Interviewer: The target is acylphosphatase from a Chloroflexota bacterium: MKIVSILINGKVQGVGFRAFVLGCANSRGLIGWVKNLRDGRVNIVAGGSEHDLDVFLAAVKSGPPGSKVNHIIVDEVQYDERLNNGLQNFVVVGR

The starting minibinder is: SINIFDLVIEFYEVLDEEDKKKFRKSPSPESVKNLIKKYENKSSDLKKLSEVLKDSSAFQTFAELLIIFAQSP

Co-folded model of the target and the binder:
Amino acid sequence: MKIVSILINGKVQGVGFRAFVLGCANSRGLIGWVKNLRDGRVNIVAGGSEHDLDVFLAAVKSGPPGSKVNHIIVDEVQYDERLNNGLQNFVVVGR
Amino acid sequence: SINIFDLVIEFYEVLDEEDKKKFRKSPSPESVKNLIKKYENKSSDLKKLSEVLKDSSAFQTFAELLIIFAQSP
């Protein structure tokens, strides 16, 4: 499993962006979270196969109707596979 | 079964508001270690988490995710 932290700048809050991300993550069986940040950005942390993450990122860049993705920063989180072999669950965090 | 992301979220939710504030102010692997030690006896689940996190690789992943989760850029 690969884990990425994603920071998204643009028109991404108040436009159904987090719900869109949740749908994309669930369709690929990804685990992690999506949350709004105080500065207007969205943070996603997602875990899954490299292929599933690539498909997910492409979908996130498109966004839902009414959104606009201006800039994305993606960083890899180092992880040990012994930590995570359980059920997959992707959650929305915060307001 | 619980994945690493659920463990991070659940651990953060257990912290009192003073500890959350202190952690956001000075987030580091050392402060994560101190929080784990402070809270490990609060439940059997937290004790199990503390045991898993004695592995340095497991701890590094958990700490990085907790720091990301707690921070608002």
């Amino acid at each position: 499993m690969k884990i990425v932290s994603i920071l998204i700048n643009g028109k991404v809050q108040g436009v159904g962006f987090r719900a869109f991300v949740l749908g994309c993550a669930n369709s690929r069986g990804l685990i992690g979270w999506v949350k709004n940040l105080r500065d207007g950005r969205v943070n996603i942390v997602a875990g899954g196969s490299e292929h599933d993450l690539d498909v997910f990122l492409a979908a996130v860049k498109s966004g839902p109707p009414g959104s606009k993705v201006n800039h994305i920063i993606v960083d890899e989180v180092q992880y040990d596979e012994r930590l995570n072999n359980g059920l997959q669950n992707f959650v929305v965090v915060g307001r | 079964s619980i994945n690493i992301f659920d463990l991070v979220i659940e651990f953060y939710e257990v912290l009192d508001e003073e500890d959350k504030k202190k952690f956001r102010k000075s987030p580091s692997p050392e402060s994560v270690k101190n929080l784990i030690k402070k809270y490990e006896n609060k439940s059997s689940d937290l004790k199990k988490l503390s045991e898993v996190l004695k592995d340095s690789s497991a701890f590094q992943t958990f700490a990085e995710l907790l720091i990301i989760f707690a921070q608002s850029p």

Designer: Every structure and effect on binding discussed here is a computed prediction, and none is a measurement.

Interviewer: What happens with Asp6→Ser and Pro73→Ile?

Designer: The mutant ranks worse than the start. Asp6, in the binder's first helix, has no lasting target contact, while Pro73, at its tail, rests against target Leu37 and Arg41. Losing that rigid ring may matter, but the mutant cannot be placed reliably, and neither edit is tested alone.

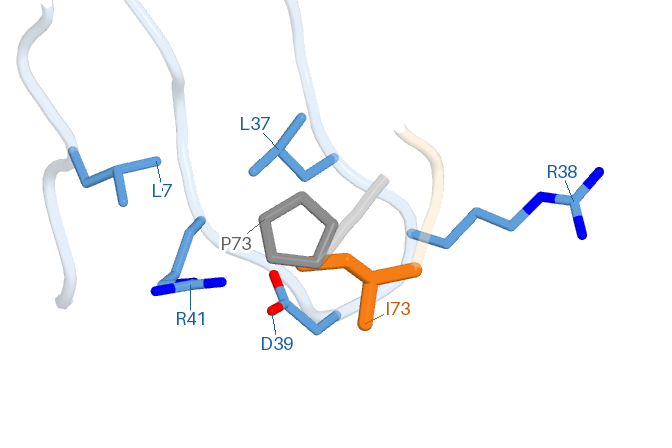
Pro73→Ile near target Leu37 and Arg41, with the old side chain gray, the new one orange and target residues blue. Here and below, any dashes link polar atoms that lie close in one sampled model; the text follows the consensus of the predictions, so the two can differ.

Interviewer: And Ser72→Tyr with Pro73→Lys?

Designer: This pair is predicted to weaken binding. In the starting design, Ser72 hydrogen-bonds to the backbone of target Arg38. The new arrangement is uncertain, though lysine might be repelled by target Arg38 and Arg41.

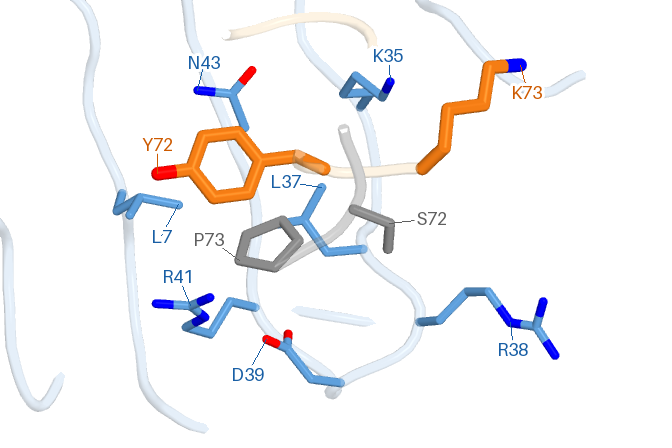
Ser72→Tyr and Pro73→Lys beside target Leu37, Arg38 and Arg41.

Interviewer: What about Phe23→Leu, Asp55→Asn and Gln60→Glu?

Designer: They rank worse, with no dependable model of the complex. Of these binder residues, only Asp55 engages the target, forming a salt bridge from its loop to Arg82, although the like-charged target Asp80 is close. Asparagine cannot keep that bridge, which is one possible cause.

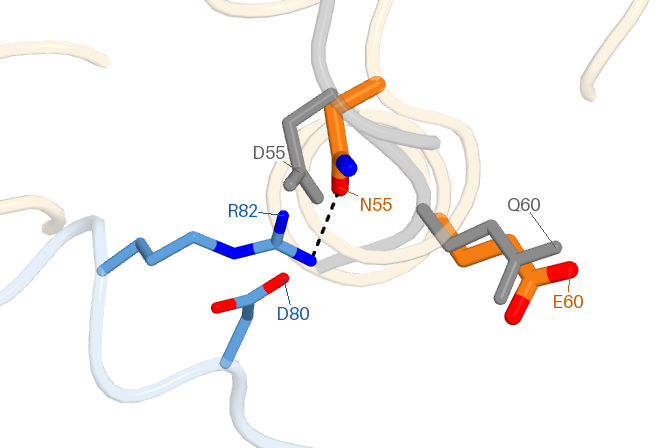
Asp55→Asn and Gln60→Glu with target Asp80 and Arg82.

Interviewer: How does Ile4→Met do?

Designer: It is expected to be a weaker binder, so the start remains the incumbent. Ile4, in the first helix, leans on target Leu83. Methionine is also hydrophobic, but longer and more flexible. Its placement is unresolved, so I can only infer that a compact, branched side chain fits better.

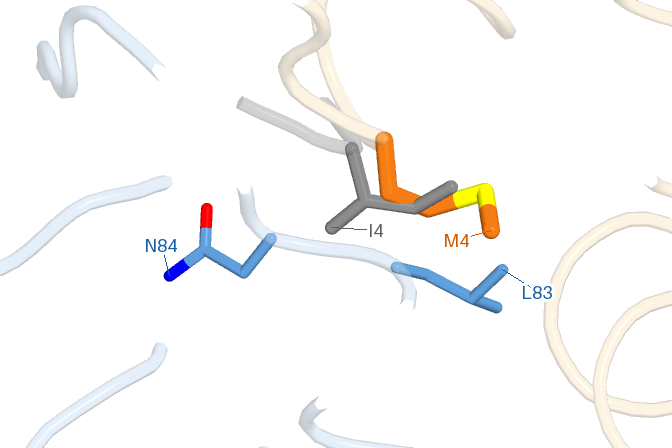
Ile4→Met next to target Leu83 and Asn84.

Interviewer: And Ile2→Met with Gln60→Glu?

Designer: This mutant ranks better and becomes the incumbent, carrying both edits forward. Ile2 has no regular target partner, whereas Met2 grazes the target loop from Asn85 to Leu87. Nearby, binder Ser1 gains a backbone hydrogen bond with target Leu87, and binder Asn3 bonds to target Asn89. Position 60 stays out of contact. A better-seated N-terminus may explain the gain, though the edits cannot be separated.

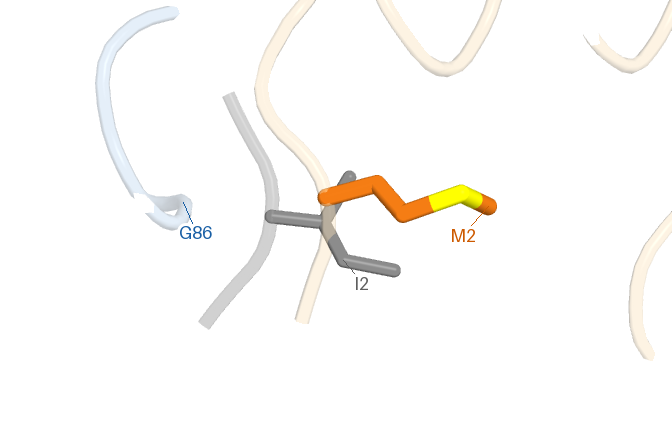
Ile2→Met beside target Gly86.

Interviewer: What do Ala58→Tyr, Ile68→Ala and Pro73→Asp do?

Designer: They are predicted to weaken binding greatly. In the incumbent's fifth helix, Ala58 sits against target Leu83 and Ile68 skims the target's sheet around Trp33; Pro73 meets target Leu37. Tyrosine could crowd the first site and alanine leave a gap at the second, but no trustworthy structure emerges to check.

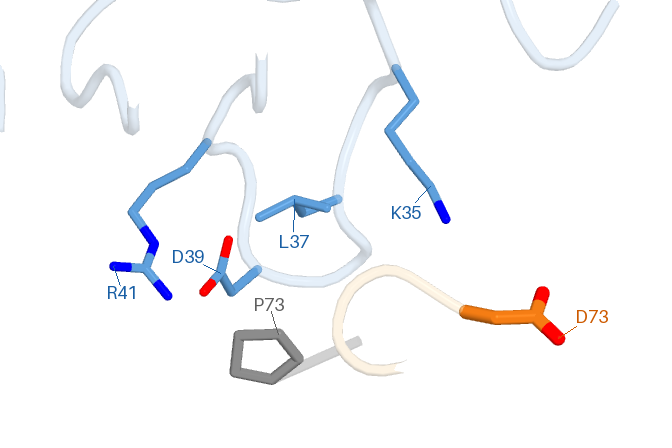
Pro73→Asp, overlaid on the earlier design's pose, near target Leu37, Asp39 and Arg41.

Interviewer: What about Phe59→Leu?

Designer: It is predicted to strengthen binding and joins the incumbent. Neither side chain at this fifth-helix position keeps contact with the target. Elsewhere, binder Asn3 shifts its hydrogen bond to the backbone of target Asn89, binder Asp55 settles against target Arg82, and binder Ser57 loses its packing with target Asp80. The effect looks indirect, perhaps an adjustment within the binder.

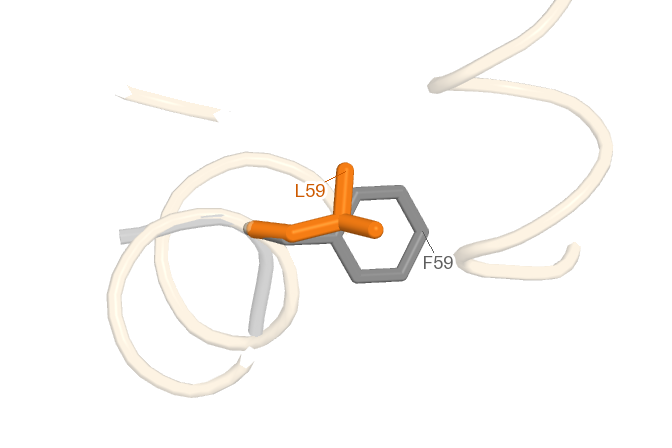
Phe59→Leu, with no target residue close enough to draw.

Interviewer: And Phe5→Val, Glu64→Ile and Phe69→His?

Designer: That mutant ranks far worse, and its position on the target is unclear. Binder Phe5 normally covers a largely hydrophobic patch of target Ile3, Ile31, Gly32, Trp33, Val45 and Gly47. In the fifth helix, Glu64 lies against target Val77, and Phe69 against target Trp33, Lys35 and Val93. Shrinking one ring and making the other polar probably sacrifices much buried surface.

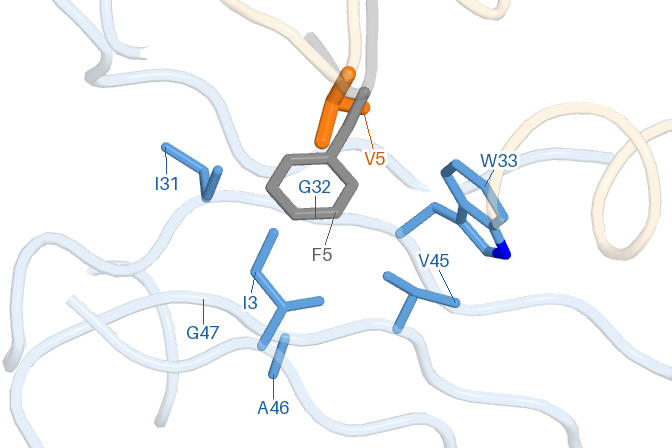
Phe5→Val among target Ile3, Ile31, Trp33 and Val45.

Interviewer: Suppose it is Phe5→Tyr, Glu64→Asp and Phe69→His?

Designer: Again, a much weaker binder is expected, without a reliable structure. Tyrosine keeps the ring but brings a hydroxyl to that greasy patch, and aspartate has less reach toward target Val77. Both mutants share His69, however, so neither isolates what position 5 tolerates.

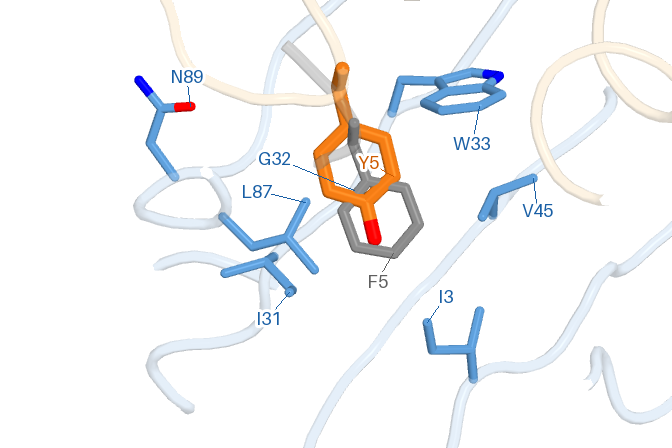
Phe5→Tyr with target Ile31, Trp33, Val45 and Asn89.

Interviewer: How about Asp6→Glu, Ser72→Tyr and Pro73→Asp?

Designer: Together they are predicted to strengthen binding, and all enter the incumbent. Binder Asp6 by now hydrogen-bonds to target Asn89, and Glu6 preserves that. Ser72 only brushes target Arg38, but Tyr72 lies against target Leu37 and hydrogen-bonds to target Arg41 and, through backbone, Arg38. Asp73 trades proline's contacts with target Leu37 and Asp39 for a backbone hydrogen bond with Arg38. An acidic tail plausibly suits those arginines. Tyr72 and Asp73 each appeared in a lower-ranked mutant, so the accompanying edits evidently matter.

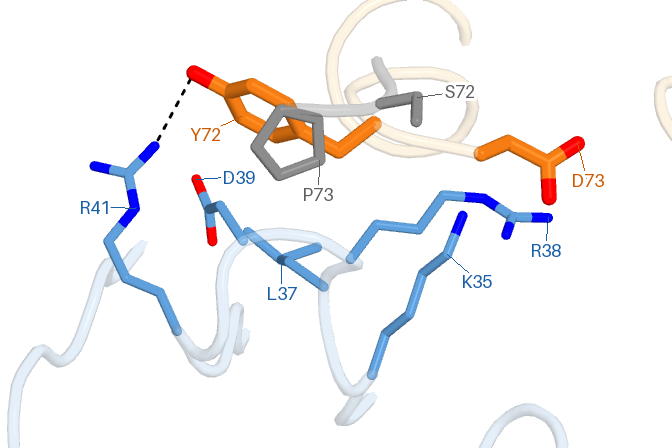
Ser72→Tyr and Pro73→Asp beside target Leu37, Arg38 and Arg41.

Interviewer: What comes of Leu65→Gly and Tyr72→Val?

Designer: The ranking is far worse, and no clear binding arrangement is found. Glycine removes the side chain that meets target Val77 and may loosen the fifth helix. Valine lacks the ring and hydroxyl that tyrosine offers target Leu37 and Arg41. Either loss could be responsible.

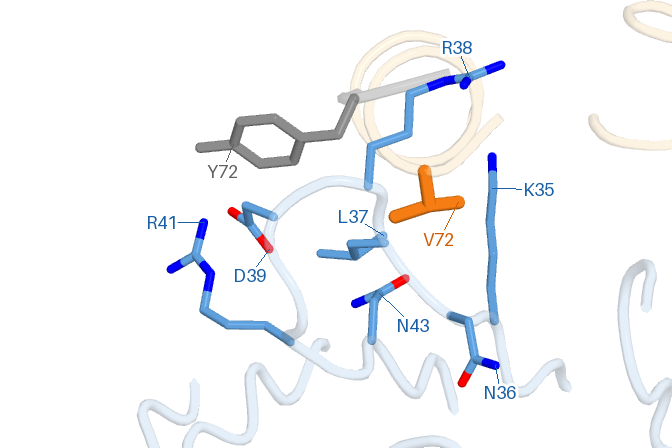
Tyr72→Val, overlaid on the earlier design's pose, near target Leu37, Arg38 and Arg41.

Interviewer: And Asp55→Gln with Ile68→Thr?

Designer: These are predicted to weaken binding. Gln55 still touches target Arg82 and avoids the repulsion from target Asp80, but the salt bridge is gone. Thr68 contacts target Trp33, replacing isoleucine's light, wider coverage of the sheet. Both mutants that neutralize Asp55 rank lower, suggesting its charge helps, though each has other edits.

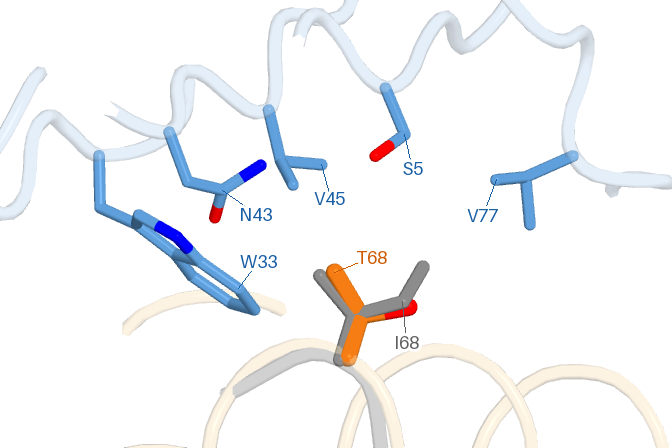
Ile68→Thr facing target Trp33, Asn43, Val45 and Val77.

Interviewer: What about Glu6→Ala, Leu65→Phe and Phe69→Met?

Designer: This is expected to be a far weaker binder. Ala6 loses contact with target Asn89. Phe65 reaches beyond target Val77 to Ile3, Val45 and Tyr79, while Met69 keeps phenylalanine's neighbours. Despite some new contacts elsewhere, binder Ser1 lets go of target Leu87, and binder Asn3 of target Ile31 and Gly86. The added packing may not compensate for a loosened N-terminus.

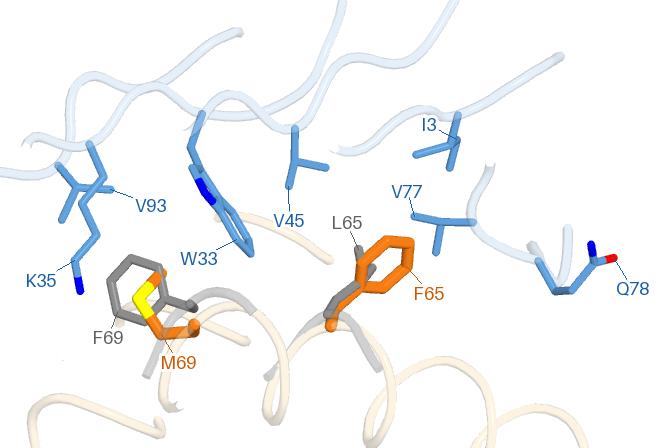
Leu65→Phe and Phe69→Met with target Ile3, Trp33, Val77 and Val93.

Interviewer: How do Val52→Ala and Glu64→Asp fare?

Designer: They rank about the same, and the incumbent stays. Val52, in the fourth helix, has only glancing contact with target Arg82 and Leu83, which alanine loses. Asp64 just reaches target Val77. Binder Thr61 gains a hydrogen bond to the backbone of target Asp80, while binder Asp55 loses packing against Arg82. Both edited positions seem peripheral.

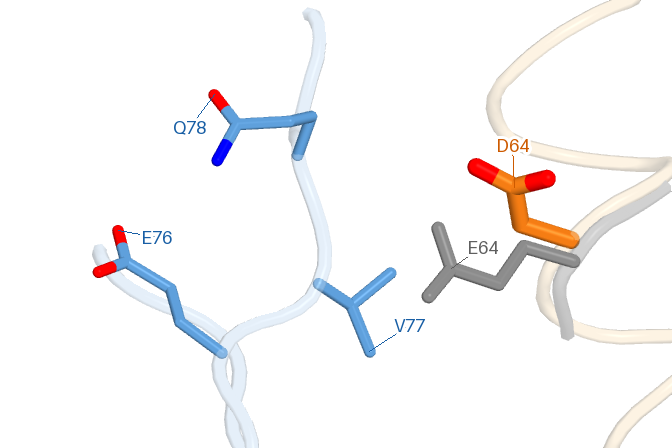
Glu64→Asp beside target Glu76, Val77 and Gln78.

Interviewer: And Thr61→Ile, Glu64→Lys and Phe69→Ile?

Designer: Binding is predicted to weaken sharply. Ile61, in the fifth helix, adds contact with target Ile3 and Tyr79 but loses threonine's hydrogen bond to the backbone of target Gln78, which Lys64 now bonds to instead. Ile69 retains target Trp33 but gives up Lys35 and Val93. Some packing appears elsewhere, yet binder Ser1, Asn3 and Ile4 all lose contacts. Perhaps the binder shifts out of its best fit.

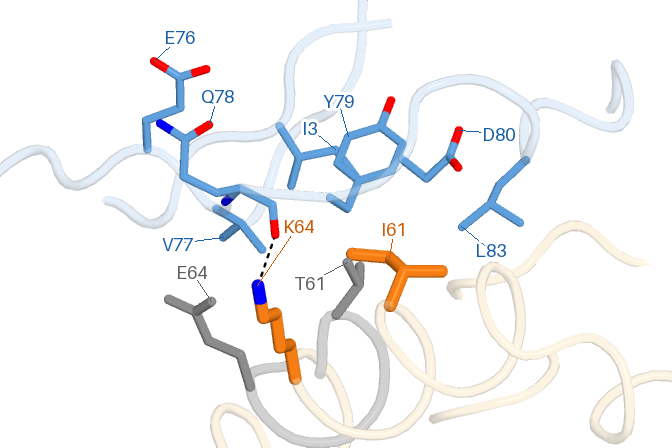
Thr61→Ile and Glu64→Lys near target Ile3, Val77, Gln78 and Tyr79.

Interviewer: What does Ile4→Val do?

Designer: It leaves predicted binding essentially unchanged and is not kept. Valine still meets target Leu83, although binder Asn3 slips from target Gly86. Set beside the methionine result, this suggests branching matters more here than one methyl group.

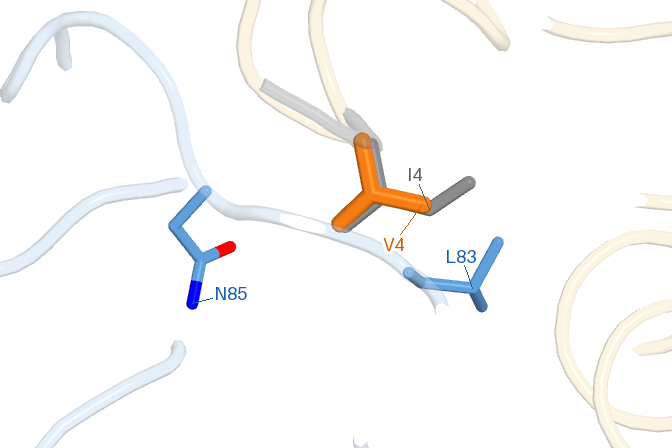
Ile4→Val next to target Leu83 and Asn85.

Interviewer: Which design is best overall?

Designer: The incumbent, with Ile2→Met, Asp6→Glu, Phe59→Leu, Gln60→Glu, Ser72→Tyr and Pro73→Asp. It ranks far better than the start, and its interface is confidently modelled.

Its sequence is: SMNIFELVIEFYEVLDEEDKKKFRKSPSPESVKNLIKKYENKSSDLKKLSEVLKDSSALETFAELLIIFAQYD

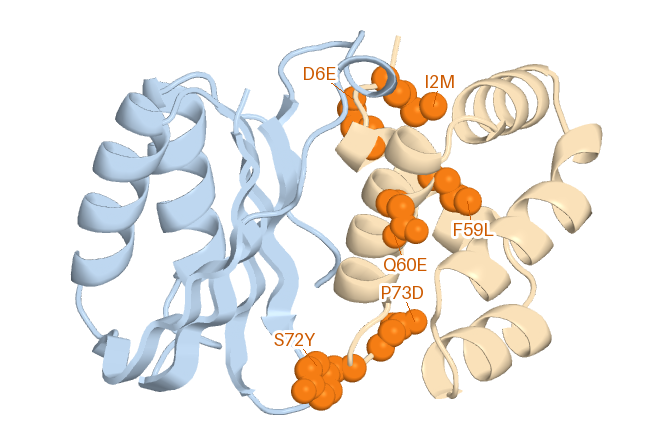
The whole final complex, with the target pale blue, the binder pale orange and side chains that differ from the start as orange spheres.

Interviewer: So what does this target want from a binder?

Designer: The predictions favor a hydrophobic centre around target Trp33, supplied by binder Phe5, Val8, Ile9 and Phe69, with Leu65 against target Val77. Target Leu83 appears to suit compact neighbours: isoleucine or valine at binder position 4, alanine at 58 and threonine at 61.

Around that centre, they favor polar anchors: binder Ser1, Asn3 and an acidic residue 6 along target Asn85 to Asn89, Asp55 opposite target Arg82, and Tyr72 with Asp73 at target Leu37, Arg38 and Arg41. Binder positions 52 and 64 seem to tolerate shortening.

Most evidence comes from combined edits, but the predictions argue against replacing either central phenylalanine, neutralizing Asp55, or putting methionine at 4, tyrosine at 58, glycine at 65 or lysine at 73. They also disfavor extra hydrophobic contact that comes at the expense of the N-terminal anchors.